User: Here is a nanobody and its target, a polymerase beta nucleotidyltransferase domain-containing protein from Picosynechococcus sp. PCC 7003.

Target: MGSSQADTDYFAYWQREKQRRAAIAQQLQQQARAMLPELVSILVTQFQVTRIILFGSLVRGNFDEQSDLDLAVAGLAPQDFFRAYAMVNDHSPFPVDLKPLEAVDDSFRAKVERMGECLYESNHTSGDRRDYH

Starting binder: EVQLVESGGGLVQPGGSLRLSCAASGFTISSAYMAWFRQAPGKEREFVAESKIDGGTEYGASVVGRFTMSRDDSKNTVYLQMNSLRAEDTAVYYCAALVIYASGSYPYYWGQGTLVTVSS

In silico complex, binder last:
């Protein structure tokens, strides 16, 4: 009798608290996603990156203020890695973790390609590639 | 296992000098791009210097002309000579390496950091 109504009231309280925390997290995720176009532009135009995949907490939906922006990239030369890393971090209020797809193991690459969100991929008509070189 | 161990941090007066060391183990620095980054309280990591495999070096705009990065292959160690130090150089300094393995993988690693405090 009373325990059924008290359980319902308790459940409603926790649902409201859960929704409040979800709204805060969603706003933070939107702020983080707002940075992505600039980071994509830097990587594509200055470092000739050909594919960019978002992974990690921002894709899973548990991004918080201590989270990194996790980017996997194709076409980044090893000699440019630290320069690219520095530049994307200079243009982001969140730490950026940058993972070259050519340099990670097959298991990691397969997971990122399966579960990640593609932000950029260069496409070329037959035989042509846009000249970034 | 790969380790990067920074040392040489400490308290120094403005205008002073300090030399940081980063001893590498688990790989040979001749097969790696080596770098220094720093992080002041409440800020993101900032690029300081890079020593490339081909011998090239690059510096952040805020430190160029004052800091010099070098390698000693015989000790598998890189150095950061910091001259004309200023209060804004106060930070934890991190050694980083992008290691090129024959497998084709290029993982990168961070050291634990060494604190440099520039204070009068």
């Amino acid at each position: 009798m009373g325990s059924s109504q008290a359980d319902t009231d308790y459940f409603a309280y926790w649902q409201r608290e859960k929704q409040r925390r979800a709204a805060i997290a969603q706003q933070l995720q939107q702020q983080a996603r707002a940075m992505l176009p600039e980071l994509v532009s830097i990587l594509v135009t200055q470092f000739q990156v050909t594919r960019i995949i978002l992974f990690g907490s921002l894709v899973r939906g548990n991004f918080d203020e201590q989270s990194d922006l996790d980017l996997a990239v194709a076409g980044l030369a090893p000699q440019d890695f630290f320069r690219a890393y520095a530049m994307v971090n200079d243009h982001s209020p969140f730490p950026v973790d940058l993972k070259p797809l050519e340099a990670v193991d097959d298991s990691f690459r397969a997971k990122v390609e399966r579960m990640g969100e593609c932000l950029y991929e260069s496409n070329h008509t037959s035989g042509d590639r846009r000249d970034y070189h | 296992e790969v380790q990067l161990v920074e040392s040489g941090g400490g308290l120094v007066q403005p205008g002073g000098s300090l030399r940081l060391s980063c001893a590498a183990s688990g790989f040979t620095i001749s097969s790696a791009y080596m770098a220094w980054f720093r992080q002041a309280p409440g800020k993101e990591r900032e690029f300081v210097a890079e020593s490339k495999i081909d011998g090239g070096t690059e510096y952040g705009a805020s430190v160029v002309g004052r800091f010099t990065m070098s390698r000693d292959d015989s000790k598998n160690t890189v150095y950061l000579q910091m001259n004309s130090l200023r209060a804004e150089d106060t930070a934890v300094y991190y050694c980083a390496a992008l290691v090129i393995y024959a497998s084709g993988s290029y993982p990168y690693y961070w050291g634990q950091g060494t604190l440099v405090t520039v204070s009068s």

How does the binder sit?

Expert: All structures and binding effects here are computed, not measured. Numbering is sequential along each chain, not by an antibody scheme.

The binder's Y33, A35, F37, E50, A96 and L98 surround target F82, on a helix. In CDR3, L98 also meets target P78 and F81, Y106 lies against target P78 and A103, and Y108 against target F81. Framework residues F37 and W110 cover target Y85.

User: Does L98→A with G104→S, both in the binder's CDR3, strengthen binding?

Expert: No, predicted binding gets much weaker. Alanine keeps target F82 but loses P78 and F81, while position 104 only grazes target E102 either way. The lost hydrophobic packing is the likelier cause.

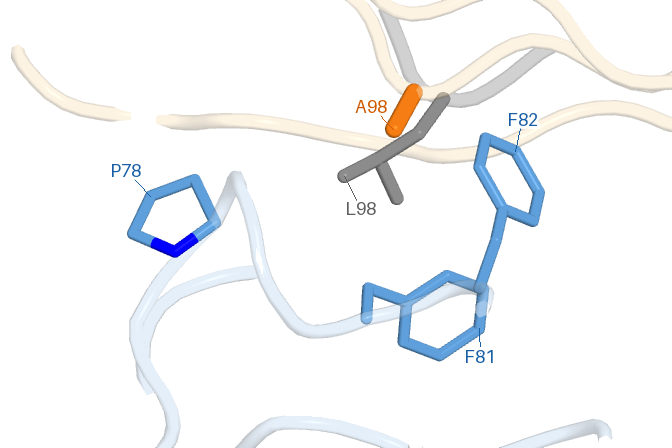
L98→A beside target P78, F81 and F82, with the old side chain gray, the new one orange and the target blue. Dashes in these pictures mark polar contacts in a single prediction; only those that persist from model to model count as bonds in the text.

User: Is binding lost with A96→V and L98→F?

Expert: Yes, predicted binding declines sharply, and the mutant has no reliable placement. Both original residues touch target F82, so enlarging them together may crowd it.

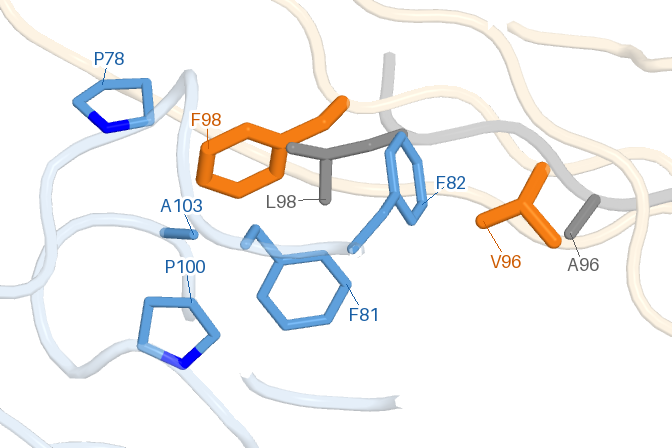
L98→F and A96→V near target P78, F81 and F82.

User: Is L98→V with Y106→W beneficial, detrimental or neutral?

Expert: Beneficial in the prediction, so this becomes the working design. Valine keeps all three of leucine's partners with less bulk. Tryptophan's broader ring adds target L76, F81, P100 and E102 to P78 and A103. Either substitution could be responsible.

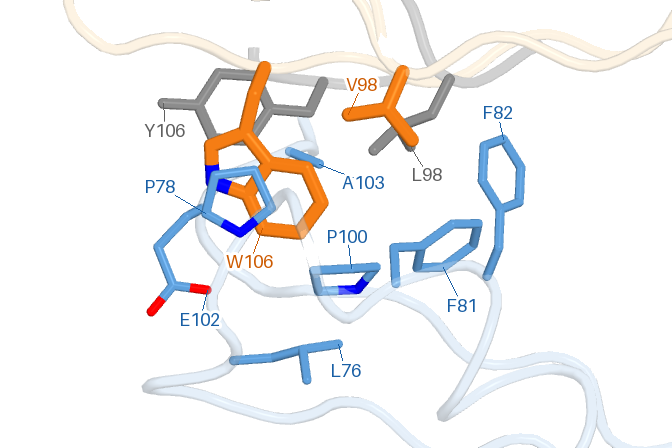
Y106→W and L98→V among target L76, P78, F81, F82 and P100.

User: My claim is that the A96→G, Y108→R mutant and the working design bind about equally. True?

Expert: True, as modelled, and the working design stays. Glycine nearly loses target F82. Arginine retains target F81 and P100, but gives up tyrosine's hydrogen bonds to target K99 and the L98 backbone, and brings a like charge near K99. Those bonds may be dispensable.

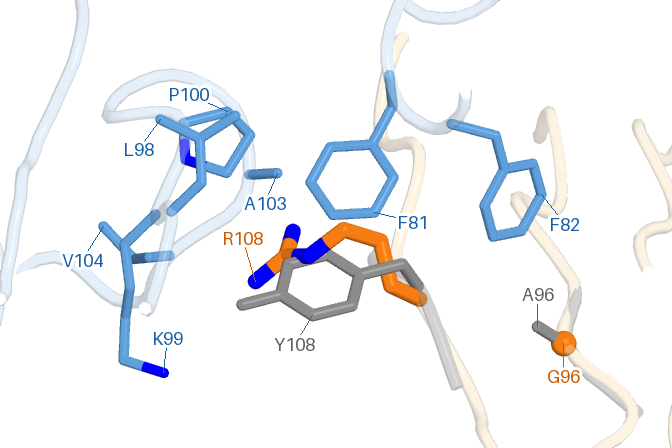
Y108→R and A96→G near target F81, F82, K99 and P100.

User: I can only afford mutants that improve binding. Does Y33→S with Y108→T qualify?

Expert: It doesn't; predicted binding is flat. In CDR1, serine loses tyrosine's packing on target Q79 and just brushes F82. Threonine keeps only target F81. Neither tyrosine appears essential.

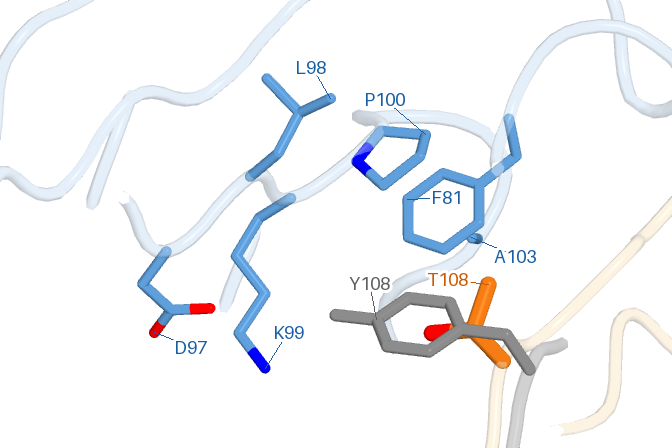
Y108→T near target F81, K99 and P100.

User: Do I100→M and P107→F strengthen binding?

Expert: No, computed binding stays about the same, so neither is kept. Methionine rests on target P78 as isoleucine does, and phenylalanine firms up a marginal contact with target A103. Extra hydrophobic surface here seems to add little.

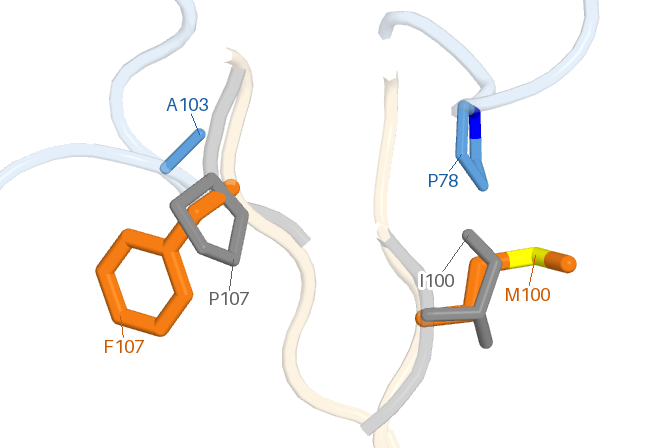
I100→M and P107→F beside target P78 and A103.

User: Is binding lost with A35→T, I100→S and Y108→L?

Expert: Yes, it is predicted to fall steeply. Threonine still meets target F82, but is bulkier and more polar than alanine. Serine lets go of target P78. Leucine holds target F81 and adds F82, losing P100, A103 and the hydrogen bonds. Any of these could contribute.

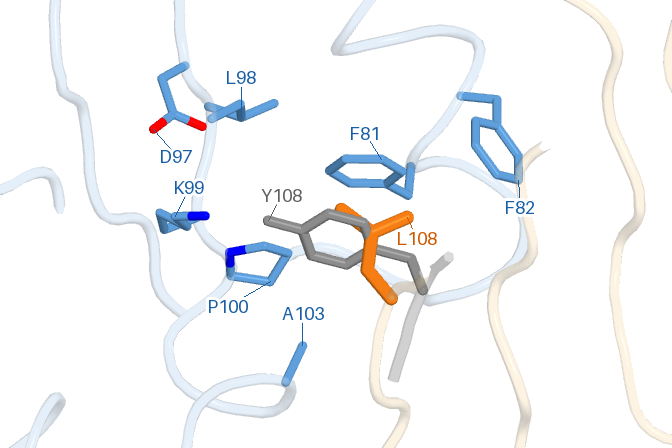
Y108→L near target F81, F82 and P100.

User: Which label fits Y33→N, V98→L and W106→Y: beneficial, detrimental or neutral?

Expert: Strongly detrimental, by prediction. Asparagine only skims target Q79 and its neighbors. Leucine has the same partners as valine. Tyrosine gains hydrogen bonds to target E102 and the L76 backbone but loses F81 and A103. The last two substitutions restore the starting residues, so undoing that pair plausibly matters.

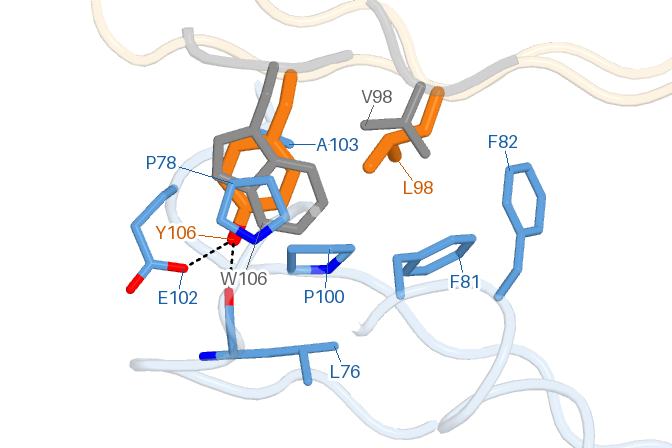
W106→Y and V98→L near target L76, P78, F81 and E102.

User: True or false: the W106→H, Y108→F mutant binds about as well as the working design.

Expert: False; it is predicted to bind far worse. Histidine keeps only target P78 and E102 from tryptophan's broad footprint. Phenylalanine still lies on target F81 and P100, without hydrogen bonds. Since earlier mutants tolerate losing those bonds, the smaller, more polar ring at 106 is the main suspect.

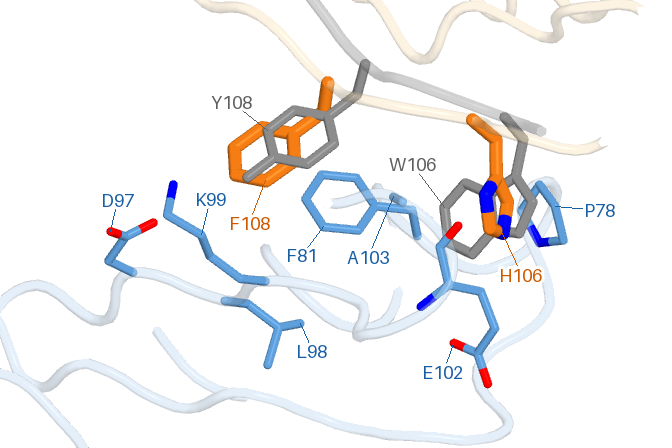
W106→H and Y108→F near target P78, F81, K99 and E102.

User: Does P107→S with Y108→I earn a place in my budget?

Expert: It does; predicted binding goes up, making this the working design. Serine, like proline, hardly reaches target A103. Isoleucine keeps target F81 and P100 but drops A103 and the hydrogen bonds. The contacts don't explain the gain, though a compact branched side chain or a loop freed of proline might settle better.

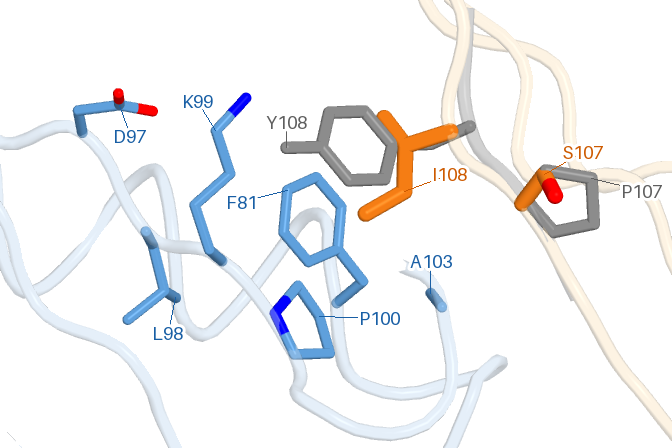
Y108→I and P107→S near target F81, P100 and A103.

User: Does E50→Q with I108→K strengthen binding?

Expert: No, modelled binding is far weaker. In CDR2, glutamine stays on target F82 and adds a hydrogen bond to the Q79 backbone. Lysine loses target P100 and approaches the positive K99. Repulsion may contribute, but the earlier arginine mutant tolerates that charge, so lost packing or the change at 50 may matter more.

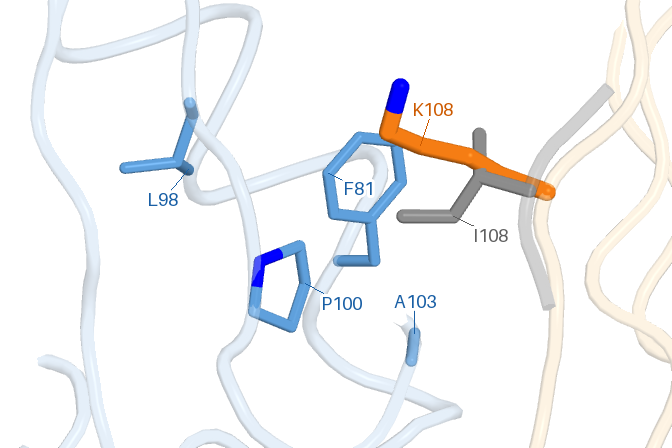
I108→K near target F81, P100 and A103.

User: Is binding lost with E50→Y, A96→L and S107→T?

Expert: Yes, the predicted decline is large. Tyrosine adds a hydrogen bond to the backbone of target Q79, and threonine stays marginal at target A103. Positions 50 and 96 both still touch target F82 with larger side chains, so crowding is plausible, though no lost contact shows it.

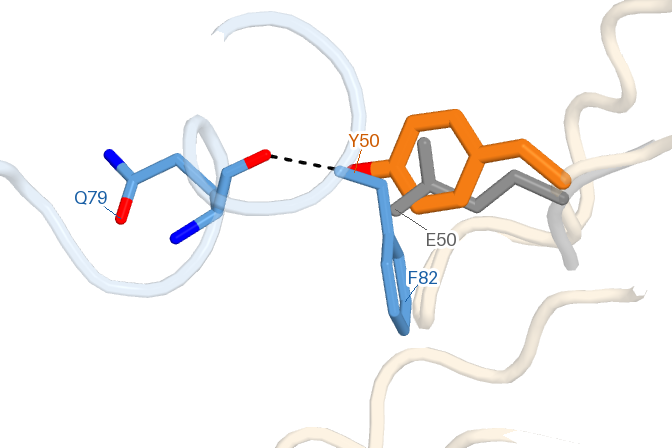
E50→Y beside target Q79 and F82.

User: How would you label Y101→R, S105→K and W106→Y?

Expert: Beneficial, as computed, and this becomes the working design. Position 101 has no stable contact before or after. Lysine gives the previously unengaged position 105 a salt bridge to target D106. Tyrosine loses target F81, keeps A77, P78, P100 and A103, and hydrogen-bonds to the backbones of L76 and E102. The salt bridge is a plausible contributor, but isn't tested alone.

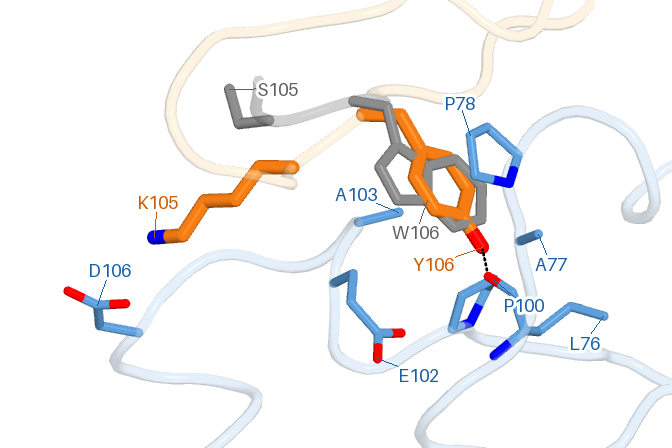
W106→Y and S105→K near target L76, P78, E102 and D106.

User: I claim that V98→L, Y106→Q and I108→D together leave binding about equal. True or false?

Expert: False; predicted binding is much worse, with no dependable pose. The original residues cover target P78, F81, F82 and P100. Glutamine removes a ring and aspartate puts a charge by that hydrophobic surface, either of which could disrupt it.

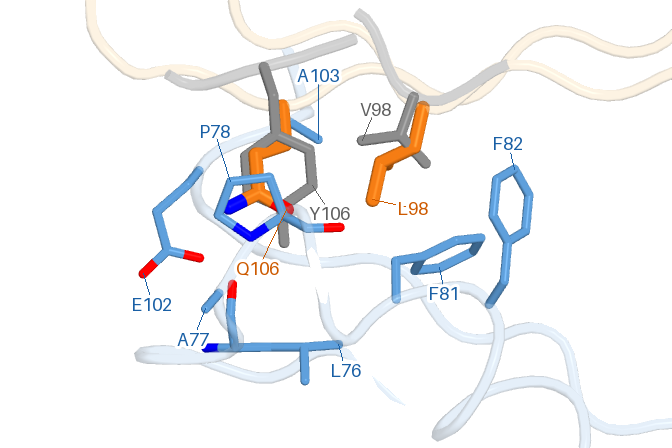
Y106→Q and V98→L, overlaid on the working design's pose, near target P78, F81 and F82.

User: Does A97→V with Y106→Q qualify as an improvement?

Expert: It doesn't; predicted binding drops heavily, again without a trustworthy pose. Alanine only grazes target F82, whereas tyrosine packs widely from target A77 to A103. Both glutamine mutants fare badly, which points to the missing ring, though valine may also disturb the loop.

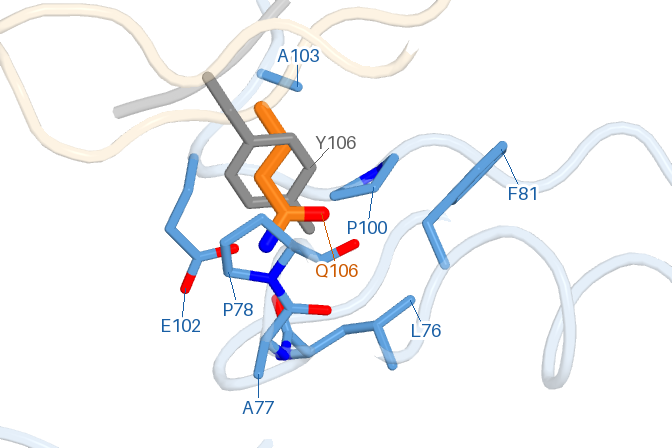
Y106→Q, overlaid on the working design's pose, near target L76, P78, P100 and E102.

User: Which design comes out best overall?

Expert: The one carrying L98→V, Y101→R, S105→K, P107→S and Y108→I, with position 106 back at tyrosine. It is predicted to bind far better than the start, with a confidently modelled interface.

Final binder: EVQLVESGGGLVQPGGSLRLSCAASGFTISSAYMAWFRQAPGKEREFVAESKIDGGTEYGASVVGRFTMSRDDSKNTVYLQMNSLRAEDTAVYYCAAVVIRASGKYSIYWGQGTLVTVSS

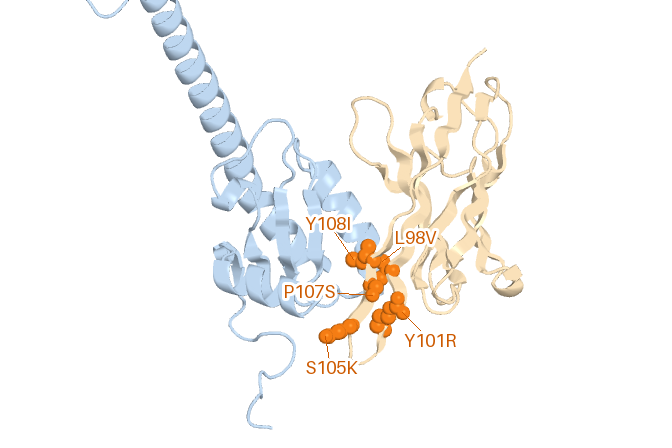
The final complex, with the target pale blue, the binder pale orange and side chains that differ from the start as orange spheres.

User: What does this target want from a binder?

Expert: The predictions favor close hydrophobic packing on target P78, F81, F82 and P100, with binder F37 and W110 covering target Y85. On the binder, they favor small residues at 35 and 96, valine at 98, a hydrophobic residue at 100, tyrosine or tryptophan at 106, and isoleucine at 108. Lysine at 105 adds a charge complementary to target D106.

They disfavor mutants that add bulk around target F82, replace binder E50, shrink 98 to alanine, put histidine or glutamine at 106, or put lysine or aspartate at 108. Because every mutant combines substitutions, each single-position preference remains an inference.